The target was a cupin domain-containing protein from Bacillales.

Target sequence: MYYNGYYYAQTPMQQQPFHPMLPQHPMLPNFPWPWPPQDDSTSLRDHGRHPYVTNLRQATMRNRAFRRTIWTGSRLQTTVMSIPVGGDIGMERHPATDQFFYIEEGQGFVRIGDRRDRAEIERVVNPGDAIFVPAGKWHNIVNIAHRPLKLFSIYAPPEHRFGTVNEQKT

Starting minibinder sequence: SKEAKDDMNFLAAAIKWLLDRVGDGETTLAHAMDIYKKFLKKVADKSPELGKEFIEKVKKLMKEFKKKYKEKKAQE

Predicted complex (target, then binder):
């Protein structure tokens, strides 16, 4: 269940030792008052638990973080990723989560297998390619192009915390 | 470690596929070698011993590539 503005069980707000954060974003332009509400529909923030429509290719291409959640629900999570030249996602497996990848730009080399040391699939992936990784399979994607590898991923169920931004591979 | 060696072998497989694409004209040798240098740094930073092993693996891949390239040129 989602409460407006409360992710934590209504903890009494203790005395704040510092001035409260202003409700407005400090980077917002200084407009005459009153001014129109900020259109947040194209923001790369996590829009999860609310209905949301976006151009996923554009969100993926605009993203510069290694990984960023853009919509985290109870049953699925969408992230956008940018893998630097010579970088990779990391050899991983998710015991309880299926993962989907879609390549928007660049060129990758993917490995998927039951074992960390043995591939069922190894191949180049290009824009338009989709990669389906069942729960428990080891996988990695390495960037083999001279430009960032831009892709998005869907986890079912979610793998990362709501609103996670990894500026670099951790 | 076993994990680091597995990771190195994956990167070597990626270099092999890149070299195959050089042979097919889909990329350049300069590109493949630049990616190899980046991968070598990653492997060597984790283990100098694996870095040396990675160099030897790619030397073998380069020898295979040069042989295939010479055979292709002879058929043209």
């Amino acid at each position: 269940m989602y409460y407006n503005g409360y992710y934590y069980a209504q903890t009494p707000m203790q005395q704040q030792p510092f001035h409260p954060m202003l409700p407005q974003h400090p980077m917002l332009p200084n407009f005459p008052w009153p001014w129109p509400p900020q259109d947040d529909s194209t923001s790369l923030r996590d829009h999860g638990r609310h209905p949301y429509v976006t151009n996923l290719r554009q969100a993926t291409m605009r993203n510069r973080a290694f990984r960023r959640t853009i919509w985290t629900g109870s049953r699925l999570q969408t992230t956008v990723m940018s893998i630097p030249v010579g970088g990779d996602i990391g050899m991983e497996r998710h015991p309880a989560t299926d993962q989907f990848f879609y390549i928007e730009e660049g060129q990758g080399f993917v490995r998927i297998g039951d074992r960390r040391d043995r591939a069922e699939i190894e191949r180049v992936v290009n824009p338009g390619d989709a990669i389906f990784v069942p729960a428990g399979k080891w996988h990695n994607i390495v960037n083999i192009a001279h430009r960032p590898l831009k892709l998005f991923s869907i986890y079912a169920p979610p793998e990362h915390r709501f609103g996670t931004v990894n500026e670099q591979k951790t | 470690s076993k994990e680091a060696k597995d990771d190195m072998n994956f990167l070597a497989a990626a270099i092999k596929w890149l070299l195959d694409r050089v042979g097919d004209g889909e990329t350049t040798l300069a590109h493949a070698m630049d990616i190899y240098k980046k991968f070598l740094k990653k492997v060597a930073d984790k283990s100098p011993e694996l870095g040396k092993e990675f160099i030897e693996k790619v030397k073998k891949l380069m020898k295979e590539f040069k042989k295939k390239y010479k055979e292709k040129k002879a058929q043209e």

All structures and binding effects described here were computed, and only experiments could confirm them.

## Round 1: position 21

The mutation p.Arg21Leu, in binder helix 1, was predicted to weaken binding greatly. Arg21 had rested against target Val124, whereas the leucine variant could not be placed on the target with confidence. Leucine would ordinarily suit a valine neighbour, so that contact did not explain the result. The starting design remained the template, the best design so far and the basis for further mutations.

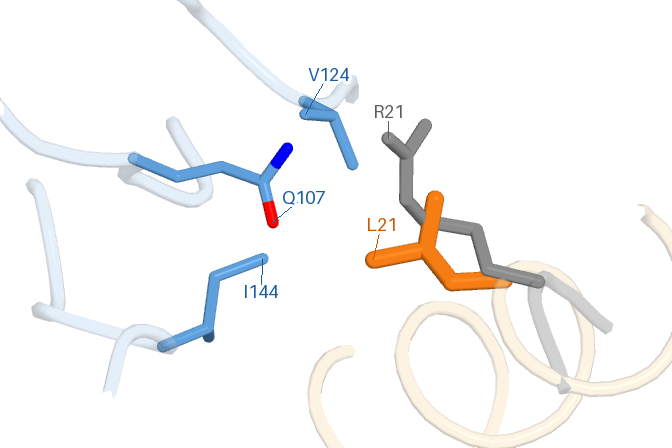
The p.Arg21Leu variant is laid onto the template's pose near target Gln107, Val124 and Ile144, with the old side chain gray, the new one orange and target residues blue. In every panel, a dashed line is a polar contact in that particular model; the description keeps to bonds found in a majority of the models.

## Round 2: position 6

In helix 1, p.Asp6Thr was predicted to be tolerated. Asp6 had formed a salt bridge with target Arg116 while lying close to the like charge of target Asp117. Neutral threonine kept only the packing against Asp117, so losing an attraction may have been offset by relieving a repulsion. The template was unchanged.

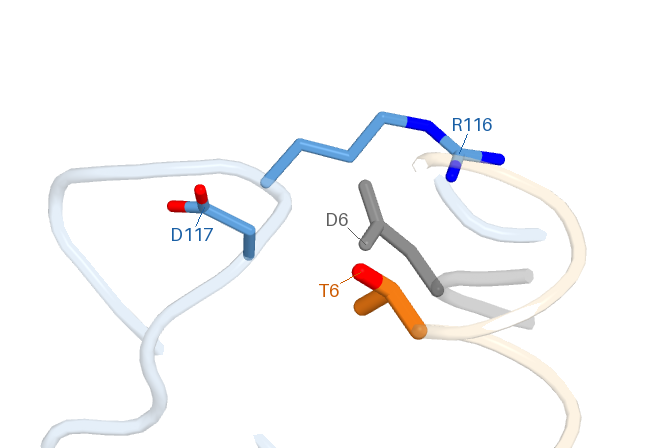
The p.Asp6Thr mutation is shown beside target Arg116 and Asp117.

## Round 3: position 21

With p.Arg21Tyr, predicted binding stayed about the same. Tyrosine gave up arginine's contact with target Val124 and found no lasting partner, and binder Trp17 lost its contact with target Arg123. Neither the positive charge at position 21 nor its packing therefore appeared essential. The mutation was not kept.

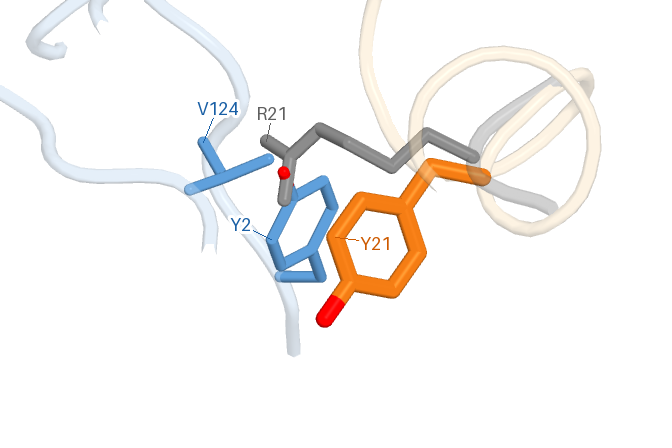
For p.Arg21Tyr, the old binder is laid onto the new pose, with target Tyr2 and Val124 drawn.

## Round 4: positions 17 and 42

The variant p.Trp17Lys + p.Lys42Arg was expected to be a much stronger binder and became the template. In helix 1, Trp17 had touched target Phe109, Arg123 and Val124. The slimmer lysine, whose charged tip sits on a nonpolar stem, still reached Phe109 and Val124.

In helix 2, Arg42 reproduced lysine's hydrogen bond to the backbone of target Gly86 and its salt bridge with target Asp88. The bulky tryptophan may have fitted poorly, but this round alone could not separate the two mutations.

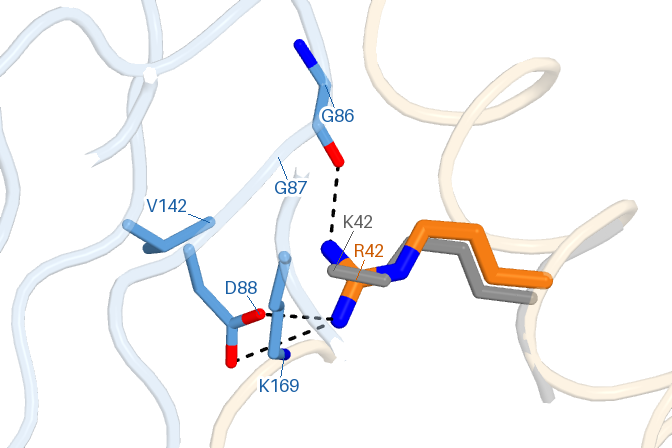
The p.Lys42Arg mutation is shown with target Gly86, Asp88 and Lys169.

## Round 5: positions 10, 14 and 21

With p.Phe10Ile + p.Ala14Val + p.Arg21Met, all in helix 1, the modelled interface deteriorated sharply. Phe10 had covered target Phe109, Arg111, Asn140 and Val142, while isoleucine reached only Met91 and Arg111. Binder Val14 added a contact with target Val142, and position 21 switched from target Val124 to Ile144. Binder Glu3 also lost its backbone hydrogen bond to target Arg116.

A flat ring may cover these target strands better than a branched side chain, although any of the mutations could have contributed. None was carried forward.

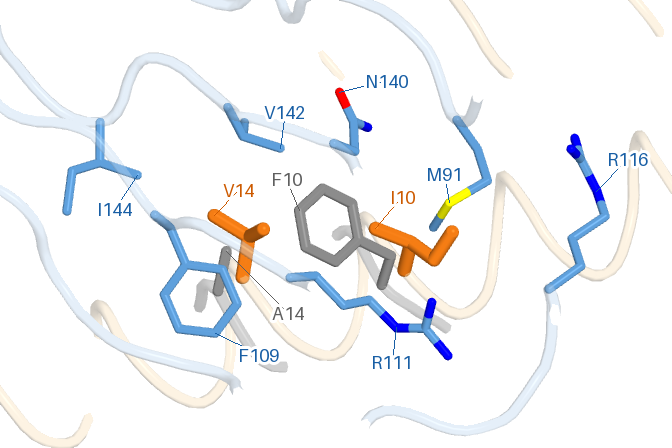
The mutations p.Phe10Ile + p.Ala14Val are shown among target residues including Met91, Phe109, Arg111 and Val142.

## Round 6: positions 3, 21 and 42

The calculation strongly disfavored p.Glu3Gly + p.Arg21Met + p.Arg42Lys, and the template stood. The binder adopted a different pose. Near the start of helix 1, Gly3 lacked glutamate's contacts with target Arg116, while Met21 occupied the target patch previously covered by binder Phe10. Lys42 left target Gly86 and Asp88 for His146. Glycine can loosen a helix, but the rearrangement could not be traced to one mutation.

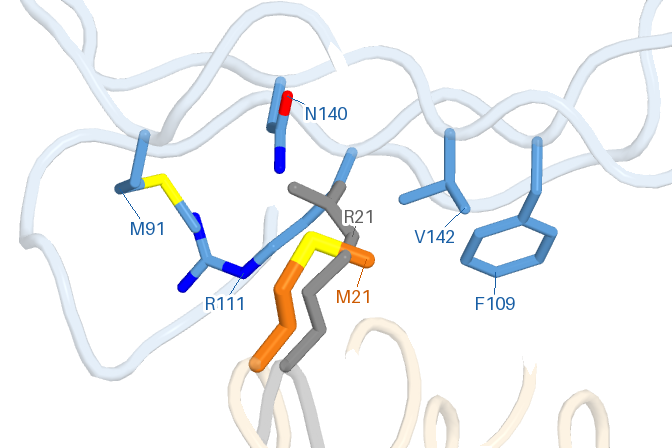
For p.Arg21Met, the old binder is laid onto the new pose beside target Met91, Phe109, Arg111, Asn140 and Val142.

## Round 7: position 42

On its own, p.Arg42Lys was predicted to be tolerated. Like arginine, lysine donated a hydrogen bond to the backbone of target Gly86 and paired with target Asp88, so either positive side chain seemed to suit this loop. Because this reversal made little difference, the gain in round 4 could be attributed mainly to p.Trp17Lys. The template retained Arg42.

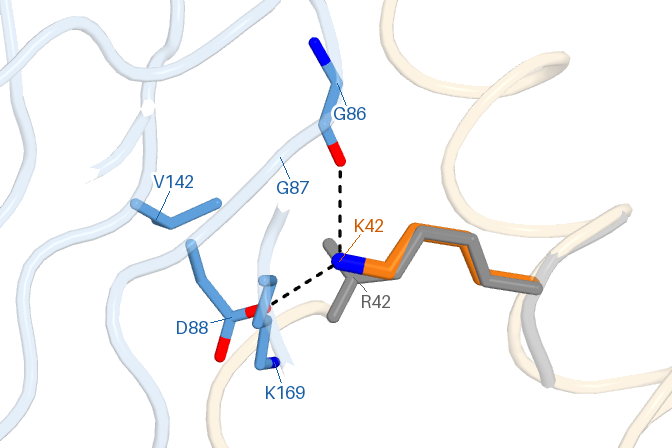
The p.Arg42Lys mutation is shown near target Gly86, Asp88 and Lys169.

## Round 8: positions 10 and 17

The pair p.Phe10Lys + p.Lys17Leu was predicted to be severely damaging and was not kept. In the template, both positions lay against target Phe109, but the variant gave no reliable pose from which to read new contacts. Replacing an aromatic ring with a positive charge beside target Arg111 and Val142 was a plausible cause, though the effect of leucine remained unknown.

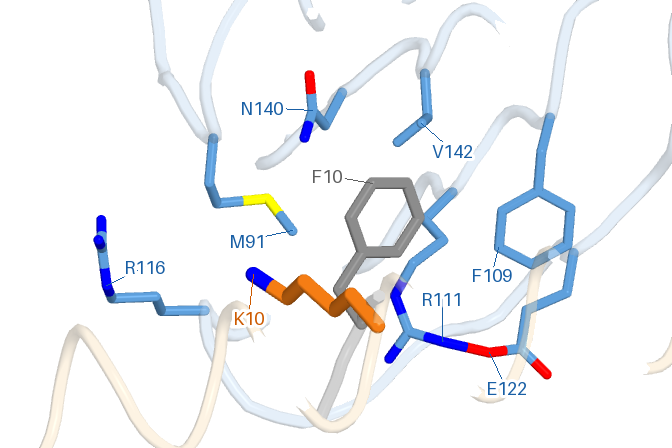
The p.Phe10Lys mutation is shown with target residues including Phe109, Arg111, Asn140 and Val142.

## Round 9: positions 17 and 35

A far weaker binder was expected from p.Lys17Ile + p.Ile35Asp. Lys17 had contacted target Phe109 and Val124, and Ile35 in helix 2 had leaned on target Ile144. The variant's placement was uncertain. Burying aspartate against a nonpolar side chain is generally costly, which could account for the loss, but Ile17 might also have contributed. The template stayed as it was.

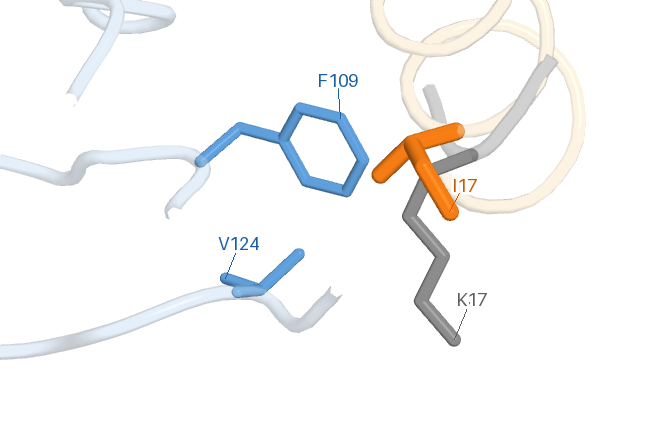
The p.Lys17Ile mutation is shown beside target Phe109 and Val124.

## Round 10: position 39

In helix 2, p.Phe39Tyr was predicted to weaken binding greatly, so the template kept phenylalanine. Tyrosine preserved the packing against target Gly86 and Val142 and added a hydrogen bond to the backbone of target Asn143. These contacts did not explain the loss. One possibility was that the new bond failed to repay the cost of stripping water from the hydroxyl group.

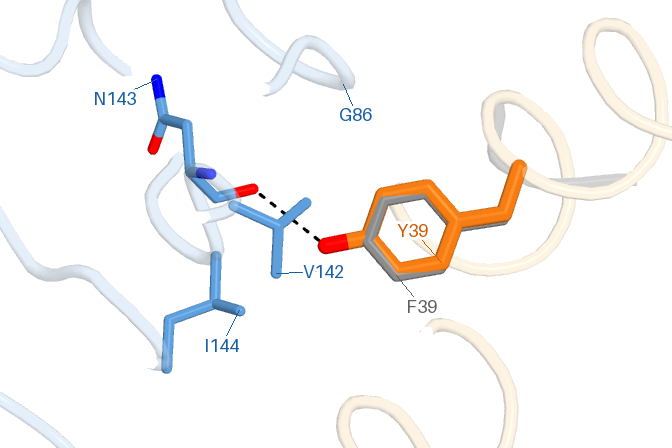
The p.Phe39Tyr mutation is shown with target Gly86, Val142, Asn143 and Ile144.

## Round 11: position 17

The mutation p.Lys17Ala was predicted to be advantageous and entered the template. Lysine had touched target Phe109 and Val124, whereas alanine touched only Phe109. From tryptophan to lysine to alanine, predicted binding had improved as the side chain shrank. This suggested that a small, helix-favoring residue sat more comfortably against the target strands, even though it reached less of them.

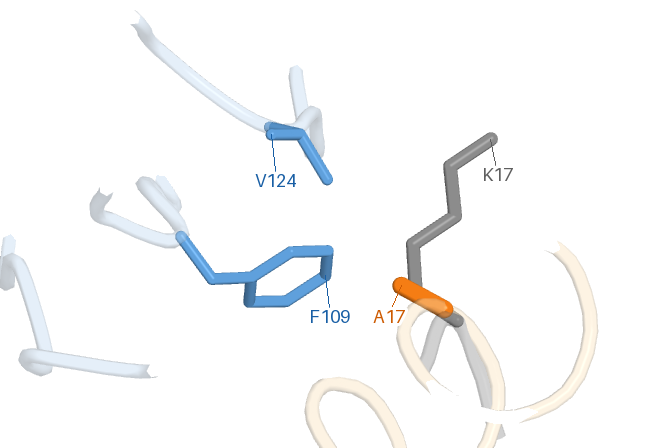
The p.Lys17Ala mutation is shown next to target Phe109 and Val124.

## Round 12: positions 21, 23 and 35

With p.Arg21Leu + p.Gly23Val + p.Ile35Met, the modelled interface improved, and all three mutations joined the template. Arg21 had by then settled against target Gln107, and leucine instead made a nonpolar contact with target Val124. Position 23 in helix 1 had no persistent target partner before or after. Flexible Met35 kept isoleucine's packing against target Ile144, while binder Lys38 lost touch with target Gly86.

No single mutation could be credited. The same leucine had been strongly disfavored in round 1, so its effect probably depended on its surroundings, perhaps on whether tryptophan or alanine sat one helical turn away at position 17.

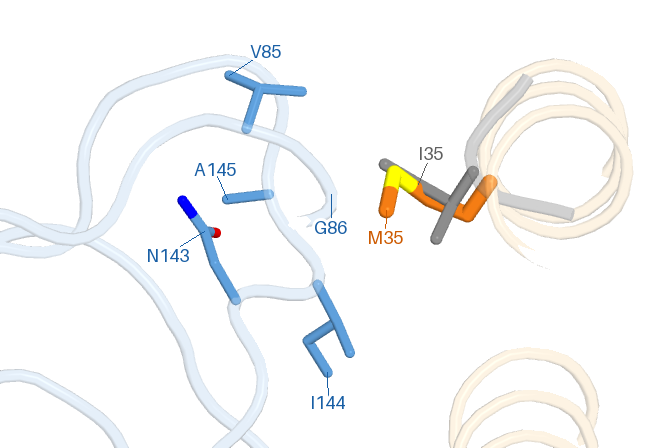
The p.Ile35Met mutation is shown with target Val85, Gly86, Asn143, Ile144 and Ala145.

## Round 13: positions 6, 7 and 14

The calculation disfavored p.Asp6Ser + p.Asp7Ser + p.Ala14Ser in helix 1, leaving the template unchanged. Both aspartates had formed salt bridges with target Arg116. Ser6 made a hydrogen bond to that residue's backbone instead, Ser7 had no stable partner, and Ser14 still lay against target Phe109. Binder Lys2 also lost its salt bridge with target Asp117, and Glu3 its backbone hydrogen bond to Arg116. Loss of this charged network was a likely cause, although a polar residue at position 14 could have added to it.

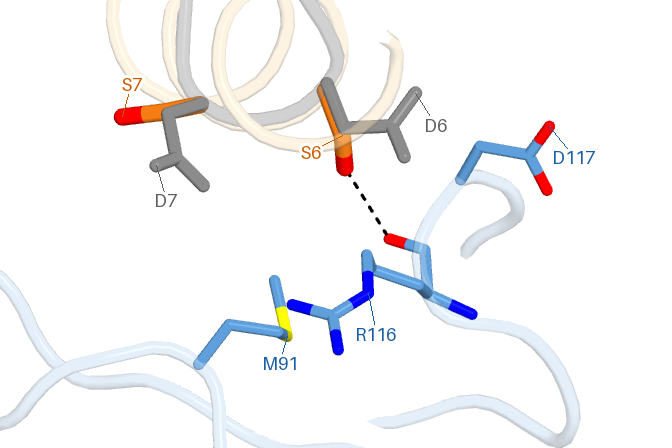
The mutations p.Asp6Ser + p.Asp7Ser are shown with target Met91, Arg116 and Asp117.

## Round 14: positions 9, 18 and 38

The variant p.Asn9Leu + p.Leu18Phe + p.Lys38Arg was expected to be a much weaker binder and was set aside. Each position kept its partner. In helix 1, residue 9 only grazed target Arg111 and residue 18 met target Ile144, while residue 38 in helix 2 stayed against target Val85. The contacts thus offered no explanation, though crowding by the larger Phe18 was conceivable.

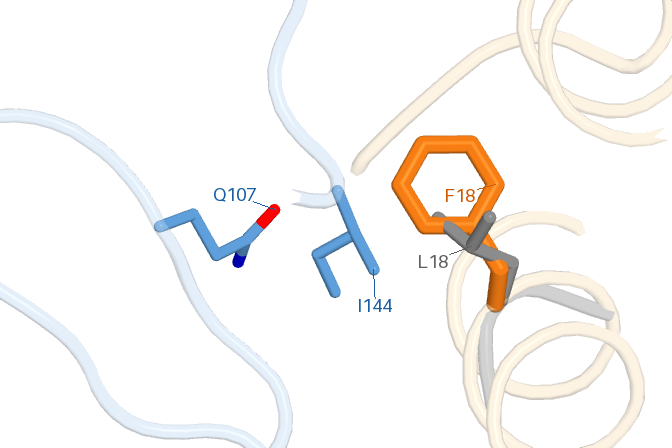
The p.Leu18Phe mutation is shown beside target Gln107 and Ile144.

## Round 15: positions 34 and 39

In helix 2, p.Asp34Pro + p.Phe39Asp was predicted to be highly damaging, and neither mutation was kept. Asp34 had rested against target His146, and Phe39 against target Gly86 and Val142. No dependable pose emerged for the variant. Proline tends to disrupt a helix, and aspartate would bring a charge to a largely nonpolar contact, so either could have been responsible.

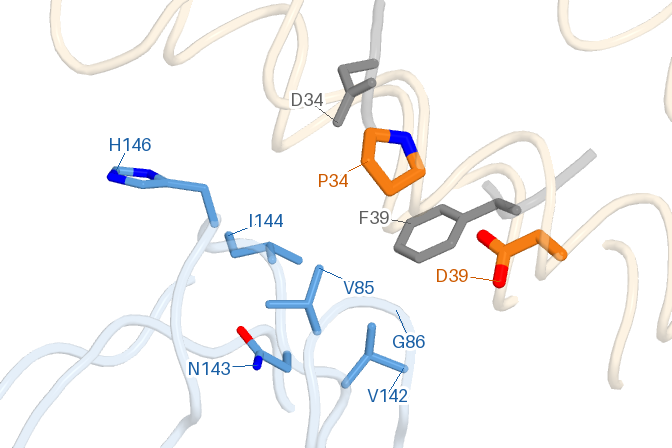
The mutations p.Asp34Pro + p.Phe39Asp are shown with target residues including Gly86, Val142 and His146.

## What the predictions favored

The best design was the template from round 12, predicted to bind far more strongly than the start and modelled with a confident interface. It carried p.Trp17Ala + p.Arg21Leu + p.Gly23Val + p.Ile35Met + p.Lys42Arg.

Final sequence: SKEAKDDMNFLAAAIKALLDLVVDGETTLAHAMDMYKKFLKRVADKSPELGKEFIEKVKKLMKEFKKKYKEKKAQE

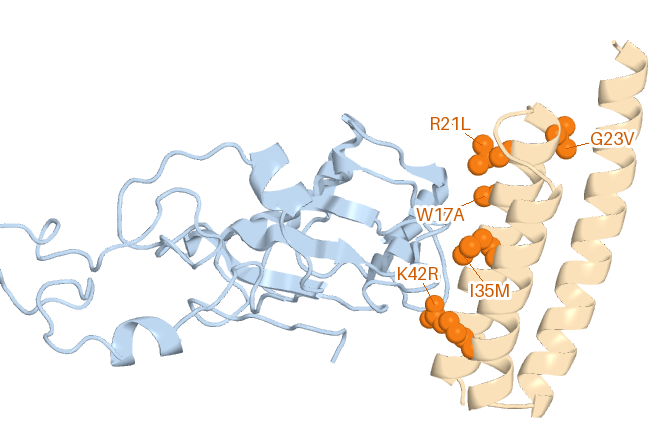
The whole final complex is shown with the target pale blue, the binder pale orange and the side chains that differ from the start as orange spheres.

The predictions favored a nonpolar centre, with binder Phe10 spread over target Phe109, Arg111, Asn140 and Val142, and binder Phe39 against target Gly86 and Val142. Alanines at binder positions 13, 14 and 17 faced target Phe109, with the clearest evidence for small size at 17. Binder Leu18 and Met35 met target Ile144, while Leu21, against target Val124, was favored only alongside other mutations.

Polar contacts flanked this centre. Acidic residues at binder positions 6 and 7 paired with target Arg116, although threonine was tolerated at 6, and either lysine or arginine at 42 served target Asp88. Binder Lys2 paired with target Asp117, and binder His31 formed hydrogen bonds with target His146 and the Ile144 backbone, but neither position was varied.

The calculations argued most directly against tryptophan at binder position 17 and tyrosine at 39. Less certainly, because the mutations came in groups, they argued against replacing Phe10, enlarging Leu18, placing aspartate at 35 or 39, introducing glycine or proline into the helices, and removing both salt bridges to target Arg116.